Engineer: The target is dynein light chain from Panagrolaimus davidi: MPKLYKLSEVRDGANAMSNGAKTQMSGEKFESAVRIIFEAIKIHSYPEEREWLEMCSRIRNEMKKLYPGSWHCIAYETKFYSIVESTSGDYMTVKLDDLYIELFRSH

The starting nanobody, numbered sequentially along its chain, is: QVQLVESGGGLVQAGDSLRLSCAASGRTDDLSFLGWFRQAPGKERERVASIRLKYDRIDYADSVKGRFTISRDNAKRTLYLQMNTLKPEDTAVYYCAAKDEDGDPYWGQGTQVTVSS

Co-folded model of the target and the binder:
């Protein structure tokens, strides 16, 4: 069964440095993103597998409802490096054991 | 809120069949997952068979493929596990499980299946 995480664990994962990247979001935006990620993991995890596209789609769509713009979500389970350009303060990276999630707004 | 109640467990001999039932009540309209899990003494609980309801995707543990069949009757709100060609290693407490669309899990109390050689 894919591991589920508590809200506090997702928050801690969002505050950690991951692969040289660091979350820029703060305040209400940070807490909303953490909650959205927490809920998406819970909803889209099954004993056989996670529904990866559905999970990322939910995260992206829920963020867009709160903060209009072009949002992107990437999730992976193997160490991975990325460079993205985000609007100021609109980047989050979350590390939960082997699960990595990047969330950002490009415009 | 969902309540699950298993029935149909018992003591049988190797080679026998049993059918487990799980009656669901409460808010069953929003379920996304139904499954059977089992736990033998000293072992972790493991998935036996499951249904993901959006696409009716059925999955089985390798140890039970070809012997066990999961099914459901939506009108009766009942999940079934037909267990054929039972082996002593199938001895366990069997649990019915469900998951709603919000991801919240629900478990039954369990029913004991004991397979003697």
């Amino acid at each position: 069964m894919p591991k589920l995480y508590k809200l506090s664990e997702v928050r801690d994962g969002a505050n950690a440095m991951s692969n040289g990247a660091k979350t820029q979001m703060s305040g209400e935006k940070f807490e909303s993103a953490v909650r959205i990620i927490f809920e998406a993991i819970k909803i889209h995890s099954y004993p056989e597998e996670r529904e990866w596209l559905e999970m990322c789609s939910r995260i992206r769509n829920e963020m867009k409802k709160l903060y209009p713009g072009s949002w992107h979500c990437i999730a992976y389970e193997t160490k991975f490096y990325s460079i993205v350009e985000s609007t100021s303060g609109d980047y989050m990276t979350v590390k939960l054991d082997d699960l990595y999630i990047e969330l950002f707004r490009s415009h | 809120q969902v309540q699950l109640v298993e029935s149909g467990g018992g003591l049988v001999q190797a080679g026998d069949s049993l059918r487990l039932s799980c009656a669901a009540s409460g808010r069953t309209d929003d379920l996304s997952f139904l499954g059977w899990f089992r736990q033998a003494p000293g072992k972790e609980r493991e998935r036996v068979a499951s249904i993901r309801l959006k696409y009716d995707r059925i999955d089985y543990a390798d140890s039970v493929k070809g012997r066990f069949t999961i099914s459901r009757d939506n009108a009766k709100r009942t999940l079934y596990l037909q267990m054929n060609t039972l082996k002593p290693e199938d001895t366990a407490v069997y649990y019915c499980a469900a998951k709603d669309e919000d991801g919240d899990p629900y478990w039954g109390q369990g029913t004991q299946v004991t397979v003697s050689s």

Analyst: All the structures and changes in binding I describe are predictions, not measurements.

Engineer: Will the target be bound less tightly after the first round mutates binder phenylalanine 33 to serine and serine 50 to glutamate?

Analyst: Yes, far less tightly, by prediction. Phe33 in CDR1 rests against target Tyr46 and Pro47, while Ser50 in CDR2 grazes target Glu48. The variant has no reliable bound arrangement. Losing the ring or putting an acid beside Glu48 could each be responsible. We keep the starting design.

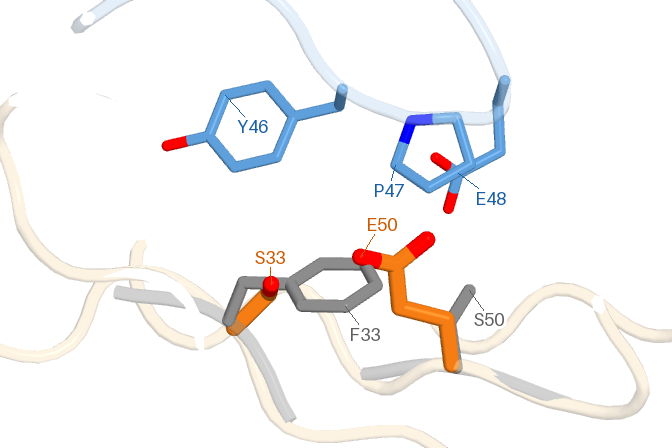
Phenylalanine 33 to serine and serine 50 to glutamate, overlaid on the earlier pose, with old side chains gray, new ones orange, and target Tyr46, Pro47 and Glu48 blue. Here and below, any dashes link polar atoms that lie close in one sampled model; the text goes by what most predictions agree on, which may be fewer bonds.

Engineer: What is your best estimate for phenylalanine 33 to leucine alone: does it strengthen, weaken or preserve binding?

Analyst: Weakens it greatly, by this estimate. The binder again cannot be placed with confidence. Leucine is still hydrophobic, so I infer that target Tyr46 and Pro47 need the broad, flat face of a ring.

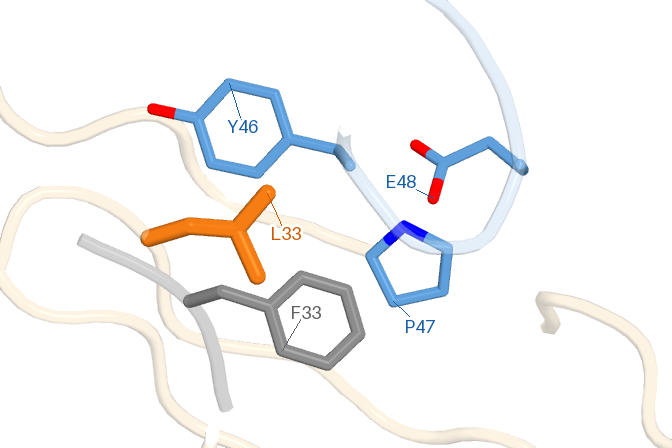
Phenylalanine 33 to leucine, beside target Tyr46, Pro47 and Glu48.

Engineer: Before I put phenylalanine 33 to tyrosine with arginine 52 to lysine on the order sheet, does the pair hurt binding?

Analyst: No, it is predicted to help. Tyr33 keeps the ring contacts and also packs against and hydrogen-bonds to target Glu48, a natural partner for its hydroxyl. In CDR2, Lys52 still lies against target Tyr46, but its salt bridges go to Glu48 and Glu49, where arginine's went to Glu49 and Glu51. Binder Arg47 also replaces binder Asp59 against Glu48. Neither mutation can take sole credit, and both enter the best design so far.

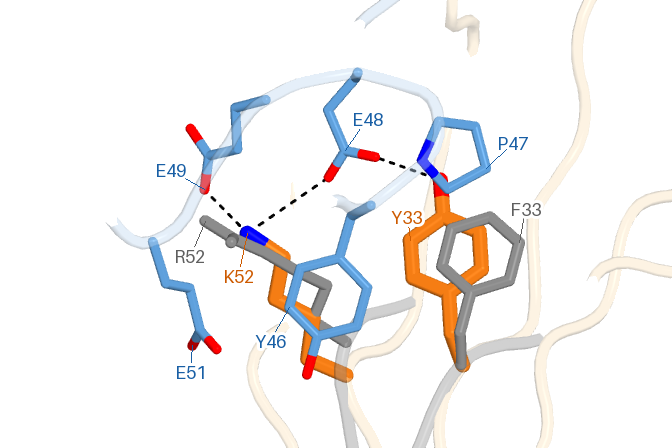
Phenylalanine 33 to tyrosine and arginine 52 to lysine, with target Tyr46, Pro47, Glu48, Glu49 and Glu51.

Engineer: Is the target held less tightly if we return lysine 52 to arginine and mutate glycine 103 to tyrosine?

Analyst: Yes, predicted binding is weaker, so both are dropped. Arg52 bridges all three of those glutamates, yet Tyr103 in CDR3 only brushes target Leu4, giving up glycine's light contact with Lys42 and Ile43. Binder Asp104 also loses its salt bridge to Lys42. Replacing a flexible glycine may disturb the loop, though this round cannot separate the mutations.

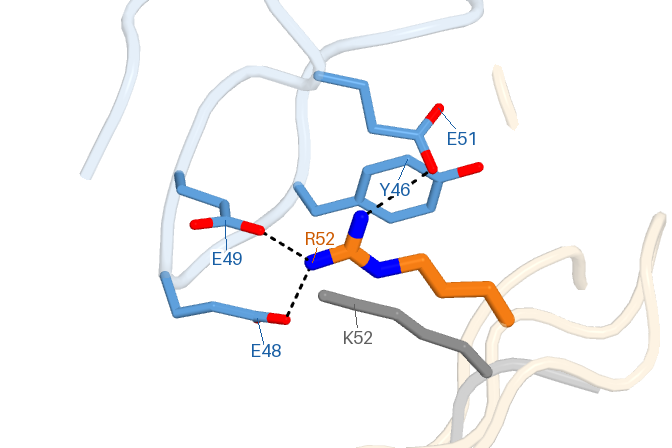
Lysine 52 to arginine, with target Tyr46, Glu48, Glu49 and Glu51.

Engineer: Would you estimate that proline 105 to leucine strengthens, weakens or preserves binding?

Analyst: Strengthens, by this estimate. Pro105 in CDR3 hardly reaches target Leu4, whereas Leu105 settles against target Pro47. Covering more of that nonpolar ring seems to outweigh losing the salt bridge from binder Lys52 to Glu48. Leu105 joins the best design so far.

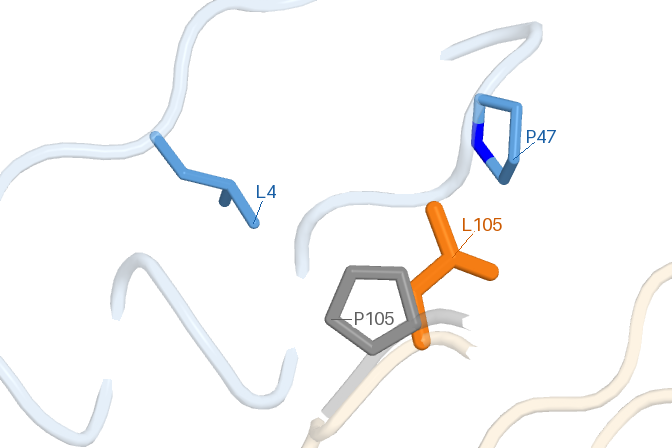
Proline 105 to leucine, with target Leu4 and Pro47.

Engineer: Before I order serine 50 to aspartate, does it hurt binding?

Analyst: Yes, predicted binding suffers. Serine skims target Glu48, while aspartate makes no lasting contact. Glu48 also loses its packing and hydrogen bond with binder Tyr33, and a salt bridge with binder Arg47. The added negative charge probably pushes it away.

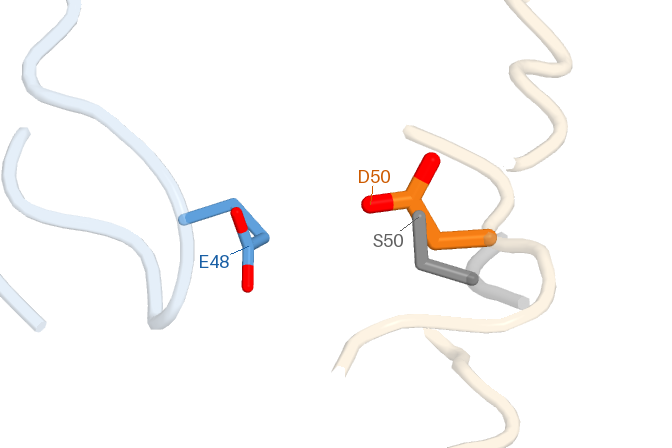
Serine 50 to aspartate, near target Glu48.

Engineer: Will binding be looser after serine 50 to phenylalanine?

Analyst: Yes, much looser, as modelled. The ring presses on target Glu48, and binder Arg47 loses its bridge to that residue. A bulky nonpolar group may crowd a carboxylate that prefers water or polar partners.

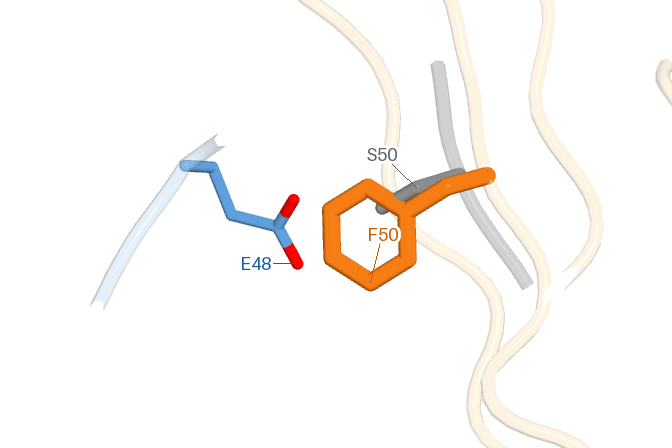
Serine 50 to phenylalanine, near target Glu48.

Engineer: What is your estimate for serine 50 to glutamate with aspartate 104 to histidine?

Analyst: Much weaker binding, by this estimate. No dependable pose emerges. The pair puts an acid near target Glu48 and removes the acid that paired with target Lys42, and either could contribute.

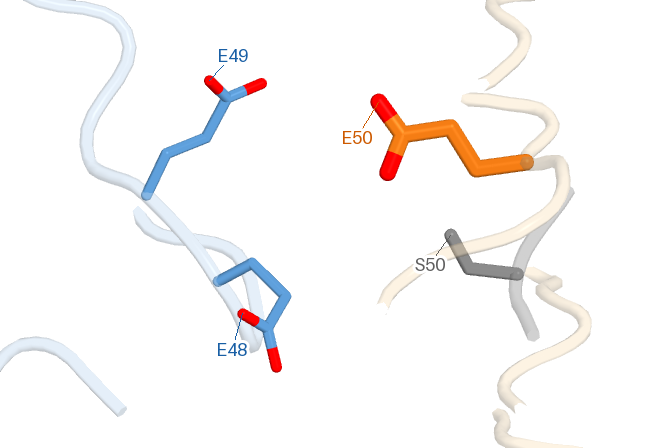
Serine 50 to glutamate, with target Glu48 and Glu49.

Engineer: Before serine 50 to glycine goes on the order sheet, does it hurt?

Analyst: Yes, computed binding suffers badly. Both residues only graze target Glu48, so the contacts don't explain it. Glycine might make this part of the binder too flexible.

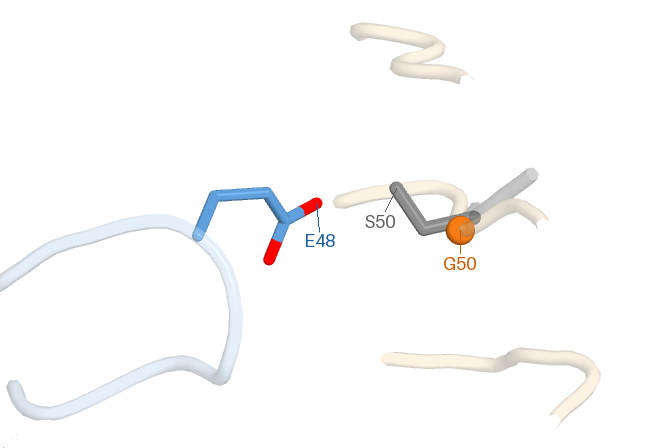
Serine 50 to glycine, near target Glu48.

Engineer: Will the target be bound less tightly after tyrosine 33 to phenylalanine and aspartate 104 to glycine?

Analyst: Yes, far less tightly, in the prediction. Phe33 keeps the packing but cannot hydrogen-bond to target Glu48, which also loses its bridge to binder Arg47. Gly104 leaves only a faint contact where there was a salt bridge to target Lys42. These polar losses may add up.

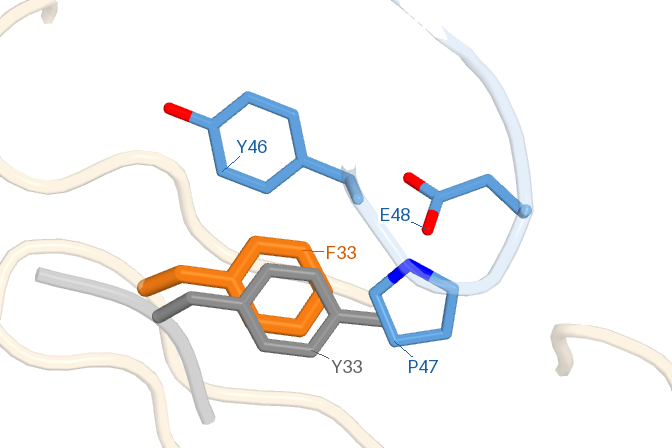
Tyrosine 33 to phenylalanine, with target Tyr46, Pro47 and Glu48.

Engineer: Does tyrosine 33 to asparagine strengthen, weaken or preserve binding?

Analyst: Weakens it sharply, by this estimate. The variant finds no convincing placement. Asparagine can form hydrogen bonds, but presumably lacks the surface and reach to span target Tyr46, Pro47 and Glu48 as tyrosine does.

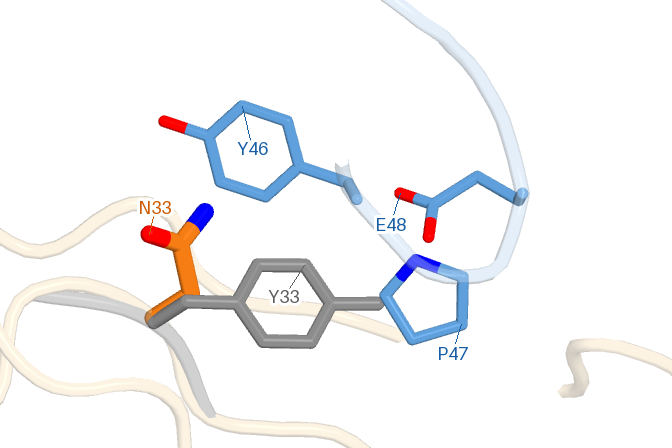
Tyrosine 33 to asparagine, overlaid on the earlier pose, with target Tyr46, Pro47 and Glu48.

Engineer: Before I order tyrosine 33 to leucine with glycine 103 to phenylalanine, do they hurt binding?

Analyst: Yes, the expected loss is large. The new contacts are too uncertain to read. Leucine at 33 already fared poorly alone, and a ring at 103 may not fit where glycine skims target Lys42 and Ile43. The best design so far is unchanged.

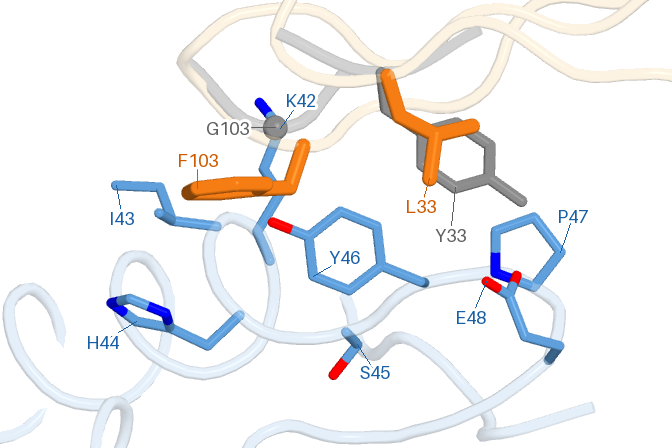
Tyrosine 33 to leucine and glycine 103 to phenylalanine, overlaid on the earlier pose, with target Lys42 through Glu48.

Engineer: Is the target held less tightly after aspartate 104 to tryptophan?

Analyst: No, about equally tightly, as modelled. Packing against target Lys42 replaces the salt bridge. Binder Asp102 gains a backbone hydrogen bond to Lys42, and binder Lys52 regains its bridge to Glu48. These gains may offset the loss, but with no clear benefit, Asp104 stays.

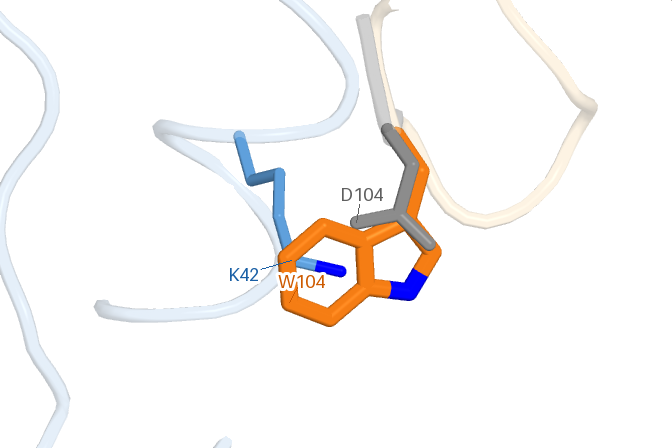
Aspartate 104 to tryptophan, beside target Lys42.

Engineer: Could you estimate the effect of serine 50 to threonine with glutamate 101 to lysine?

Analyst: They strengthen binding, by this estimate. The contacts don't show why: position 50 still grazes target Glu48, position 101 in CDR3 still grazes target Ile43, and binder Arg47 loses its bridge to Glu48. That bridge alone is therefore unlikely to explain the earlier setbacks. Threonine might steady its strand, or lysine might suit the acidic site. Both enter the best design so far.

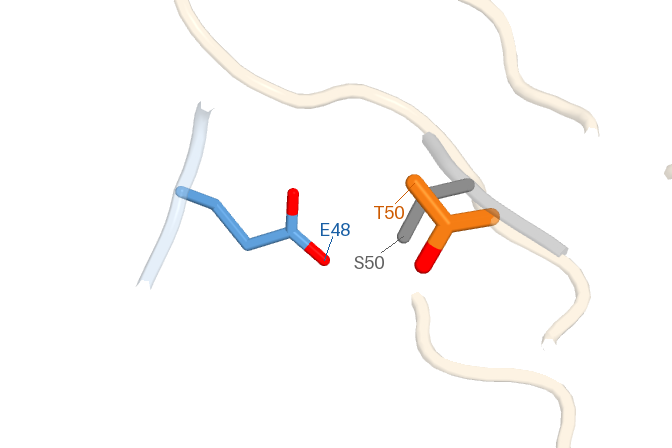
Serine 50 to threonine, near target Glu48.

Engineer: Before I order arginine 57 to glutamine with aspartate 102 to serine, does binding suffer?

Analyst: No, the prediction is essentially neutral. In this design neither residue at 57, in CDR2, holds a steady target contact, and both residues at 102 only brush target Lys42 and Ile43. Little seems at stake, and neither mutation is kept.

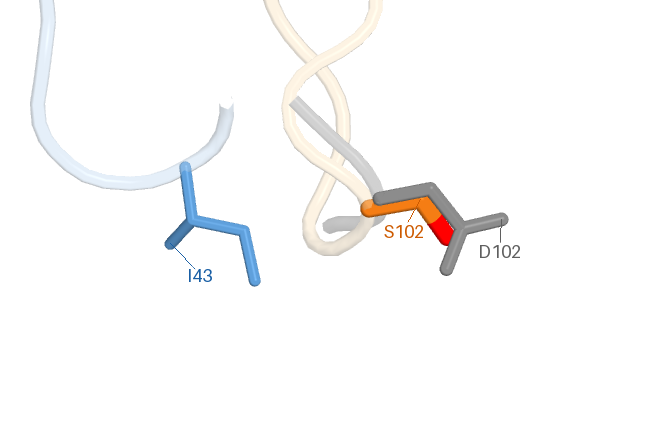
Aspartate 102 to serine, near target Ile43.

Engineer: Will the target be bound less tightly after threonine 50 to isoleucine and glycine 103 to aspartate?

Analyst: Yes, far less tightly, by prediction. Light contacts with target Glu48, Lys42 and Ile43 give way to an unreliable pose. Isoleucine removes a hydroxyl and adds bulk, while aspartate adds charge and restricts the loop. Either might be the cause, and both are dropped.

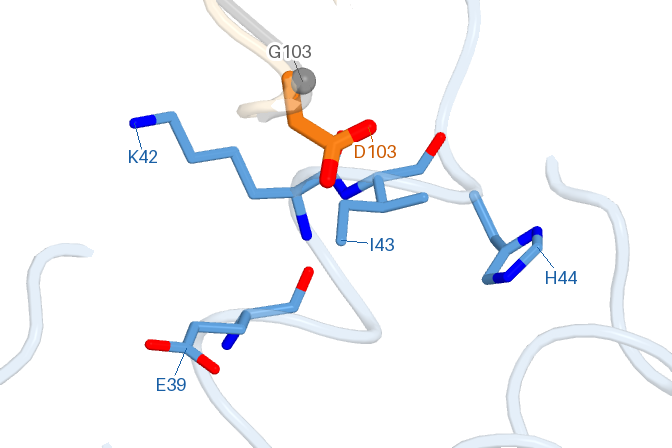
Glycine 103 to aspartate, overlaid on the earlier pose, with target Glu39, Lys42, Ile43 and His44.

Engineer: Which design comes out best overall?

Analyst: The one carrying Tyr33, Thr50, Lys52, Lys101 and Leu105. Its predicted binding is far better than the starting design's, with moderate confidence in the interface: QVQLVESGGGLVQAGDSLRLSCAASGRTDDLSYLGWFRQAPGKERERVATIKLKYDRIDYADSVKGRFTISRDNAKRTLYLQMNTLKPEDTAVYYCAAKDKDGDLYWGQGTQVTVSS

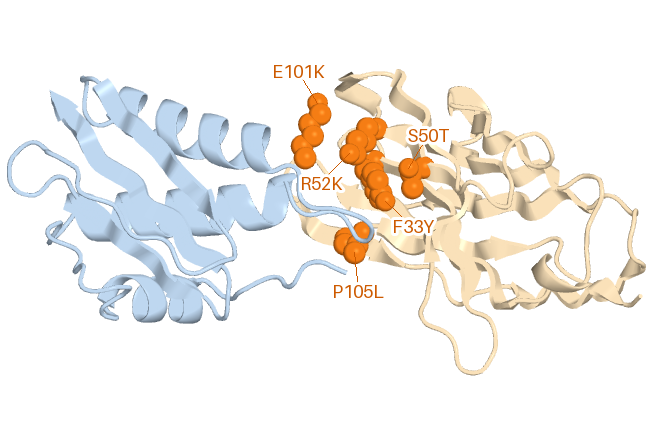
The final complex, with the target pale blue, the binder pale orange, and side chains that differ from the start as orange spheres.

Engineer: What does this target want from a binder?

Analyst: The predictions favor nonpolar cover for target Tyr46 and Pro47, with polar partners for the nearby charges. Binder Tyr33 supplies both, through its ring and its hydrogen bond to Glu48. Leu105 and framework Phe37 and Trp107 surround Pro47, while binder Lys52 pairs with target Glu49 and Glu51. Binder Lys99, never varied, hydrogen-bonds to the target backbone at Lys42, Ile43 and Ser45. Position 104 can meet Lys42 with either aspartate or tryptophan.

They also favor a small hydroxyl side chain, serine or threonine, at binder position 50. Avoid acids, bulky groups or glycine there, and avoid losing the ring at 33. Glycine looks safest at 103, although its replacements all came with a second mutation.